A tyrosine on a loop stands out at an otherwise helical site on the target, the TipAS antibiotic-recognition domain-containing protein from Coprococcus hominis. An 84-residue minibinder was edited against this site, with each trial compared with the best design so far, called the working design. No binding was measured; all structures and outcomes were computed.

Target sequence: MKKVLTPTLRNSLSGDAQNLVKRIQEYITQNLYTCTNKILRGLGKMYSGGGDITTNIDAYGGEGTAIFVANAIEIYCDNAE

Starting binder: LEELIRELENVIENAPDKESIKDALKKIARKIEEMQKKSGDESKKVFLILIQLNPILALMEFQDSVEKLKNAIKRLAKIVKKLQ

Trial 1 placed tryptophan in place of binder Phe62, which lay against target Lys38 and Ile39. The model predicted a much weaker interface and found no reliable pose. The larger ring may have been hard to accommodate in this design.

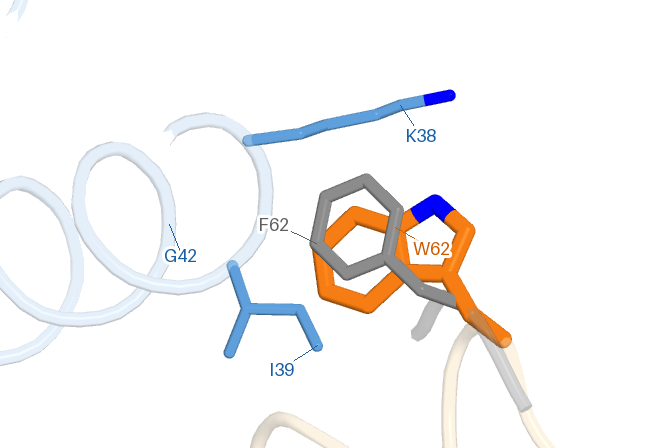
Tryptophan in place of Phe62 near target Lys38, Ile39 and Gly42, with the old side chain gray, the new one orange and target residues blue. These views use one predicted model apiece and draw its polar contacts as dashes; some don't hold up in repeat predictions, and the text doesn't count them.

Trial 2 combined valine in place of Ile51, tryptophan in place of Leu57 and phenylalanine in place of Leu76. The old residues met target Lys2, Met46 and, faintly, Leu32, respectively. The result was no appreciable predicted change from the working design, which was retained. Val51 only grazed Lys2, the larger side chains found no new partners, and some packing on target Asn56 and Leu43 was lost.

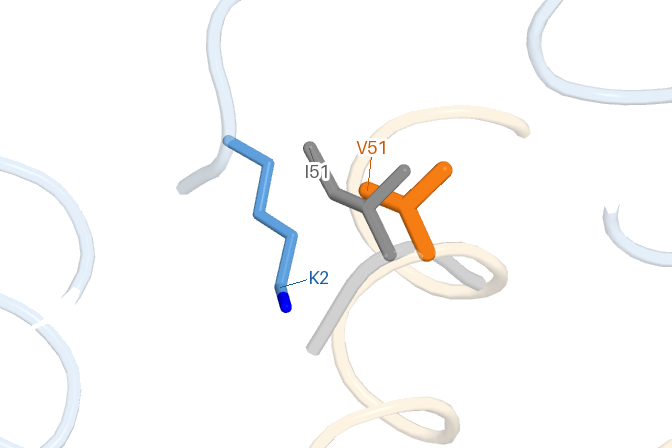
Valine in place of Ile51 near target Lys2.

Trial 3 put phenylalanine in place of binder Ile56, which brushed target Tyr33. All told, the variant was expected to bind far more weakly. It had no dependable pose, perhaps because a rigid ring needed more room than this position offered.

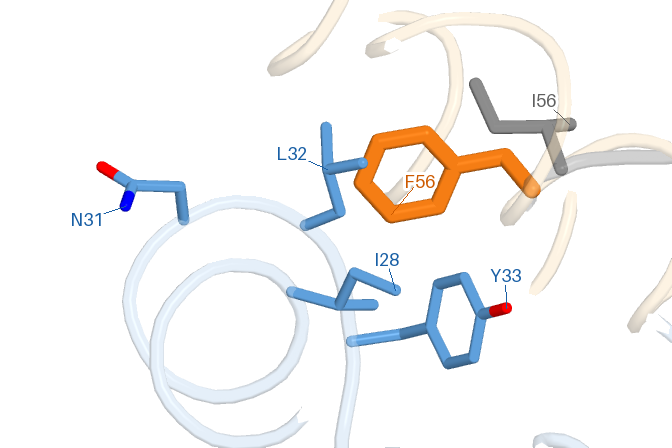
Phenylalanine in place of Ile56, overlaid on the earlier pose near target Ile28, Asn31, Leu32 and Tyr33.

Trial 4 used phenylalanine in place of Ile56, histidine in place of Gln36 and lysine in place of Leu76. Ile56 lightly touched target Tyr33, Gln36 skimmed Asn56 and Tyr60, and Leu76 skimmed Leu32. For predicted binding, the set was highly detrimental. The pose was again uncertain, which Phe56 alone could explain.

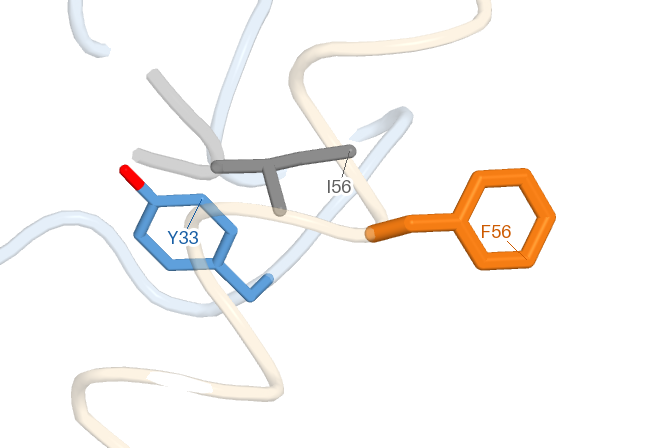
Phenylalanine in place of Ile56, overlaid on the earlier pose near target Tyr33.

Trial 5 introduced tyrosine in place of Phe47, which rested on target Ile57 and Tyr60, and lysine in place of Ala72, which grazed Leu32 and Tyr33. The model indicated a sharply weakened interface, with no settled pose. A long, charged lysine may have suited those largely nonpolar neighbors poorly, though it was not tested alone.

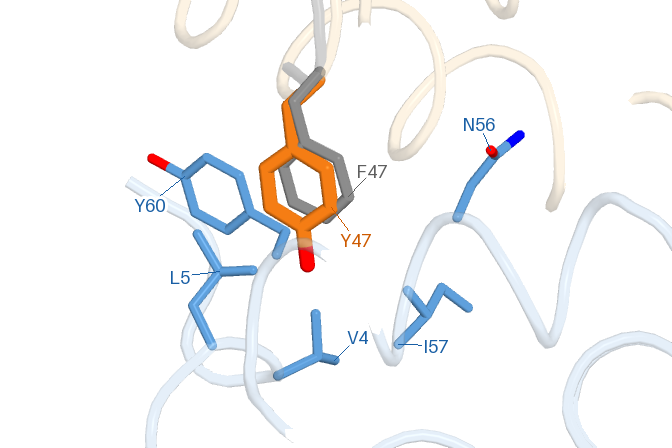
Tyrosine in place of Phe47, overlaid on the earlier pose near target Val4, Leu5, Asn56, Ile57 and Tyr60.

Trial 6 placed serine in place of binder Gln52, which both packed against and hydrogen-bonded to target Tyr27. This was a predicted improvement and became the working design. Serine gave up the packing but kept the hydrogen bond, possibly at a lower cost in side-chain flexibility.

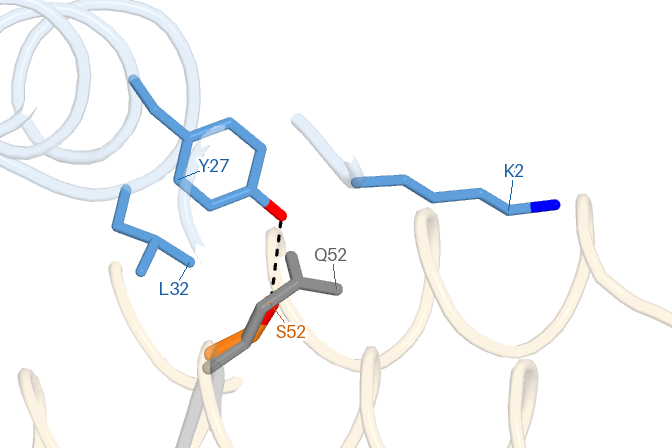
Serine in place of Gln52 near target Lys2, Tyr27 and Leu32.

Trial 7 tested tryptophan in place of Leu57, by then only just reaching target Met46. The variant was predicted to bind more weakly. Tryptophan lay more fully against Met46, so the contacts did not explain the decline.

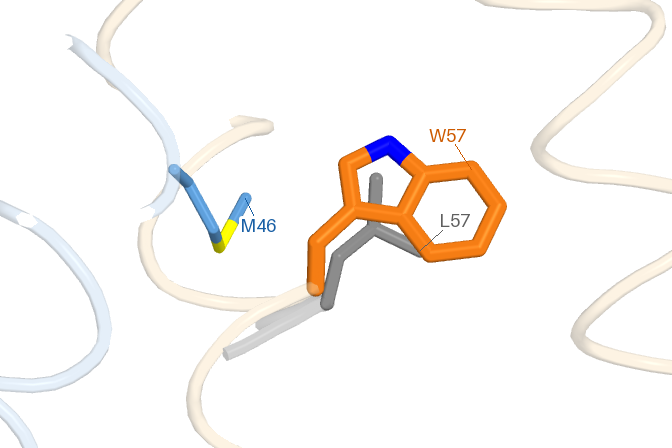
Tryptophan in place of Leu57 near target Met46.

Trial 8 isolated tyrosine in place of Phe47, the ring resting on target Ile57 and Tyr60. For computed binding, the edit was about neutral, and it was not kept. Tyrosine held the same partners. Its tolerance here pointed toward Lys72 as the problem in trial 5, although the working design had since changed.

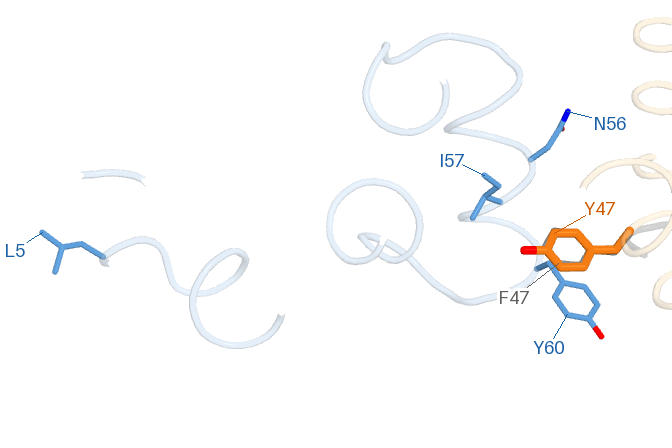
Tyrosine in place of Phe47 near target Leu5, Asn56, Ile57 and Tyr60.

Trial 9 put tyrosine in place of binder Asn54, which contacted target Tyr47 and Ile53. The model predicted a stronger interface, and the edit was carried forward. Tyr54 kept both partners, reached Ile57 and hydrogen-bonded to target Asn56, although binder Glu33 and Leu50 lost packing on Asp52 and Asn56, respectively. A ring with a polar tip probably suited this mixed surface.

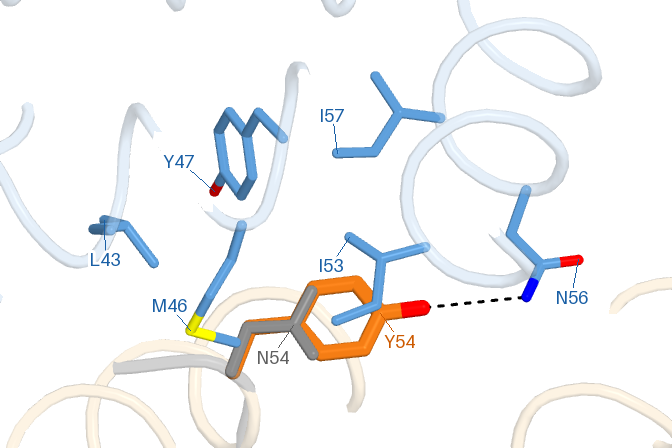
Tyrosine in place of Asn54 near target Leu43, Met46, Tyr47, Ile53, Asn56 and Ile57.

Trial 10 introduced phenylalanine in place of Lys44, which grazed target Lys2 and Tyr60. The prediction showed little change from the working design, which stood. The ring settled against Lys2, apparently too peripheral a contact to matter.

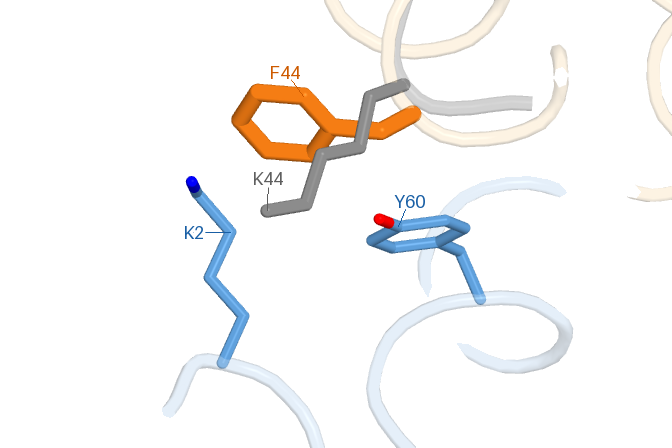
Phenylalanine in place of Lys44 near target Lys2 and Tyr60.

Trial 11 combined arginine in place of Lys44, alanine in place of Ile56 and methionine in place of Ile79. The old contacts were all light: Lys44 with target Lys2 and Tyr60, Ile56 with Leu32 and Tyr33, and Ile79 with Tyr27, Asn31 and Leu32. Overall, the variant was expected to bind much more weakly. Met79 packed against Tyr27 and Leu32, while Arg44 and Ala56 lost touch with Lys2 and Leu32, respectively. Shrinking Ile56 may have loosened the binder's own packing, but no edit was isolated.

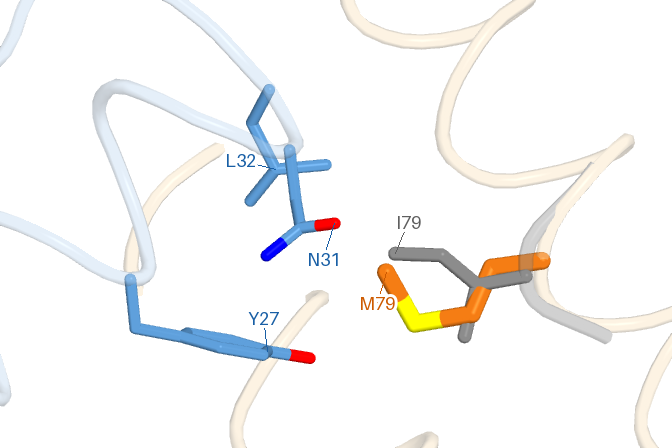
Methionine in place of Ile79 near target Tyr27, Asn31 and Leu32.

Trial 12 paired aspartate in place of Leu59, which lay against target Tyr33, with leucine in place of Ile79, which brushed Tyr27, Asn31 and Leu32. The pair was strongly detrimental to modelled binding and left no credible pose. Aspartate was the likelier cause, since burying a charge against an aromatic ring is costly.

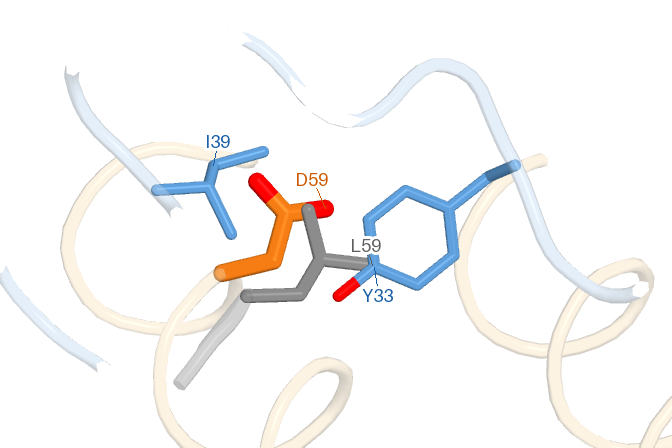
Aspartate in place of Leu59 near target Tyr33 and Ile39.

Trial 13 used methionine in place of Gln36, which skimmed target Tyr60, and alanine in place of Pro55. The proline contacted Ile28, Leu32, Tyr33 and Leu43, with a backbone hydrogen bond to Tyr33. The model predicted a much stronger interface, and both edits entered the working design. Ala55 kept Ile28, Tyr33 and the hydrogen bond, Met36 grazed target Asn56, and some packing on Tyr47 and Met46 disappeared. Removing a proline may have steadied the binder's third helix, though methionine's share was unknown.

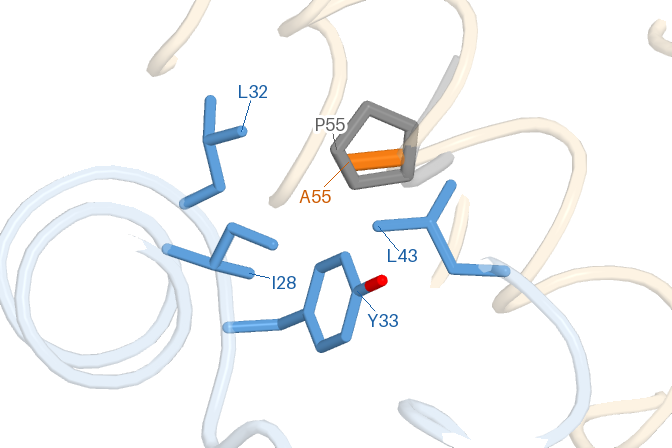
Alanine in place of Pro55 near target Ile28, Leu32, Tyr33 and Leu43.

Trial 14 brought isoleucine in place of Lys44, tryptophan in place of Phe62 and leucine in place of Ile79. Lys44 had brushed target Tyr60, Phe62 had covered Lys38 and Ile39, and Ile79 had grazed Tyr27, Asn31 and Leu32. The outcome was a predicted regression. Ile44 packed against Tyr60, Leu79 brushed only Tyr27, and Trp62 kept the old partners. Tryptophan could therefore be accommodated here, but neither variant carrying it was favored.

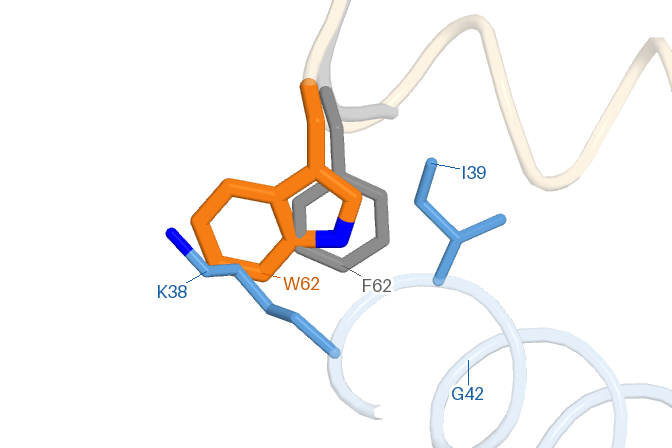
Tryptophan in place of Phe62 near target Lys38, Ile39 and Gly42.

Trial 15 combined isoleucine in place of Leu48, proline in place of Ala55 and isoleucine in place of Ala58. Leu48 lay against target Tyr27, Ala55 against Ile28 and Tyr33, and Ala58 against Leu43. Taken together, the variant was predicted to bind far more weakly. Ile48 drew back from Tyr27, Pro55 regained its former partners, and Ile58 met Ile39, Gly42, Leu43 and Met46. Helix strain or crowding may have outweighed the added contact.

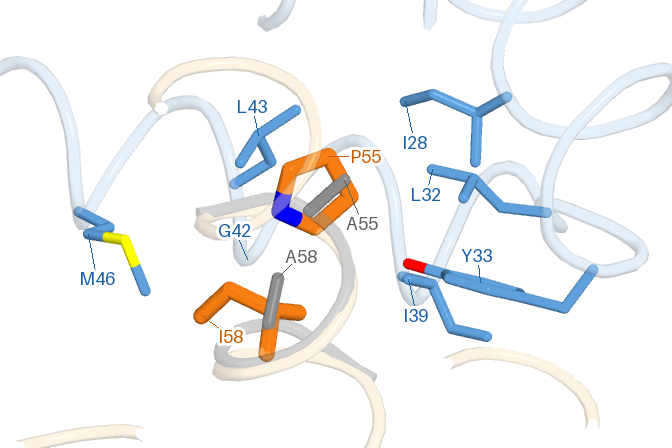
Proline in place of Ala55 and isoleucine in place of Ala58 near target Ile28, Leu32, Tyr33, Ile39, Gly42, Leu43 and Met46.

Trial 16 paired leucine in place of Phe47, which rested on target Ile57 and Tyr60, with phenylalanine in place of Ala58, which met Leu43. For expected binding, the pair was very detrimental. Leu47 lost Ile57, binder Glu33 lost its hydrogen bond to target Asn56, and Phe58 spread over Ile39, Gly42, Leu43 and Met46. Both enlargements of Ala58 thus accompanied large declines, suggesting limited room, although neither was tested alone.

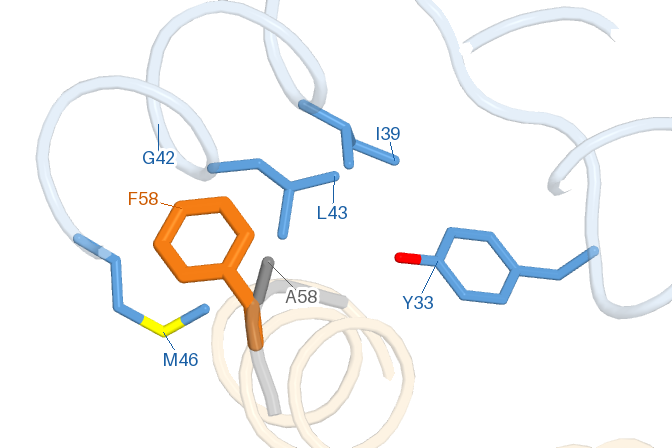
Phenylalanine in place of Ala58 near target Tyr33, Ile39, Gly42, Leu43 and Met46.

Trial 17 introduced proline in place of Phe62, which covered target Lys38 and Ile39, and lysine in place of Leu76, which grazed Leu32. The model indicated a greatly weakened interface and could not place the binder reliably. Proline may have disrupted the helix while removing an aromatic contact, and lysine put a charge near a nonpolar residue.

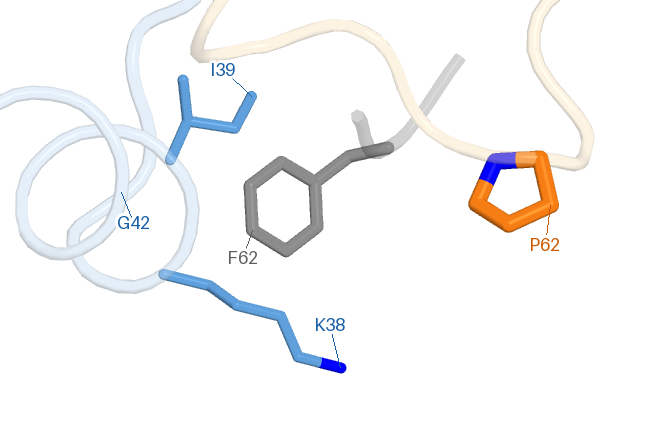
Proline in place of Phe62, overlaid on the earlier pose near target Lys38, Ile39 and Gly42.

Trial 18 put isoleucine in place of Tyr54, which contacted target Ile53 and Ile57 and hydrogen-bonded to Asn56. This was a computed step down from the working design. Isoleucine retained only Ile53, supporting the inference that tyrosine's reach and hydroxyl mattered.

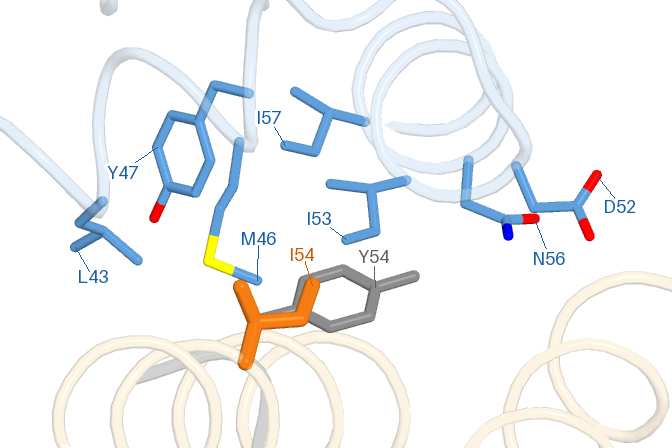
Isoleucine in place of Tyr54 near target Leu43, Met46, Tyr47, Asp52, Ile53, Asn56 and Ile57.

Trial 19 combined alanine in place of Glu33, valine in place of Ile79 and arginine in place of Lys82. Glu33 hydrogen-bonded to target Asn56 but sat near the like-charged Asp52, Ile79 brushed Tyr27, Asn31 and Leu32, and Lys82 had no stable partner. All told, the variant was predicted to bind more strongly, and it was adopted. Ala33 still touched Asn56, which gained a hydrogen bond from binder Lys37. Val79 packed against target Asn31, Arg82 hydrogen-bonded to it, and binder Leu76 settled against Leu32. Both relief of charge repulsion and the new contacts may have contributed.

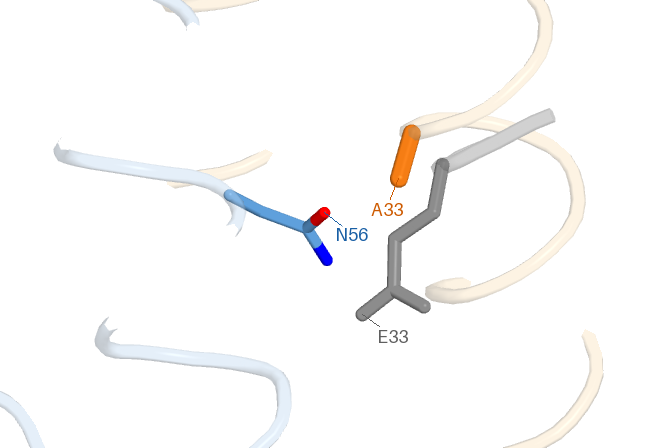
Alanine in place of Glu33 near target Asn56.

That variant was the best overall, carrying Ala33, Met36, Ser52, Tyr54, Ala55, Val79 and Arg82. It was predicted to be far better than the start, with a confidently modelled interface.

Final binder: LEELIRELENVIENAPDKESIKDALKKIARKIAEMMKKSGDESKKVFLILISLYAILALMEFQDSVEKLKNAIKRLAKVVKRLQ

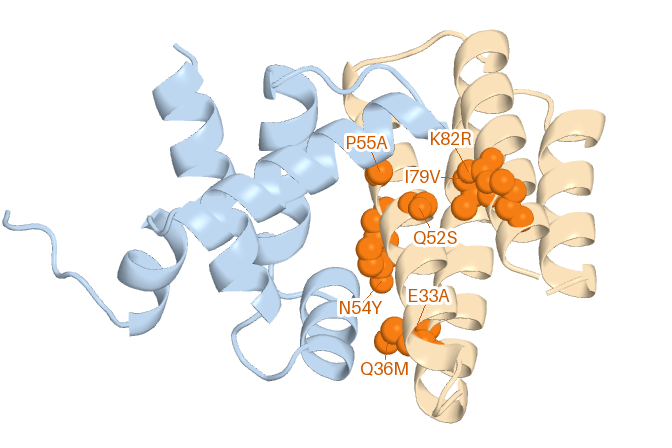
The final complex, with the target pale blue, the binder pale orange and the side chains that differ from the start as orange spheres.

The predictions favored a binder whose third helix carried most of the interface. They favored aromatic rings at binder positions 47, against target Ile57 and Tyr60, and 62, against Lys38 and Ile39, where phenylalanine was preferred. Tyrosine suited position 54, covering target Ile53 and Ile57 while bonding to Asn56, and serine suited position 52, bonding to Tyr27. Around target Tyr33 and Leu43, the best design had alanines at 55 and 58, isoleucine at 56 and leucine at 59. On the flanks, binder Lys37 bonded to target Asn56, Arg75 to the backbone of Gln30 and Asn31, and Arg82 to Asn31.

The predictions disfavored an aromatic ring at binder position 56. Less certainly, since the edits came in groups, they disfavored bulk at 58, proline at 55 or 62, charges at 59, 72 or 76, and an acid facing target Asp52. Added contact alone was a poor guide to predicted binding.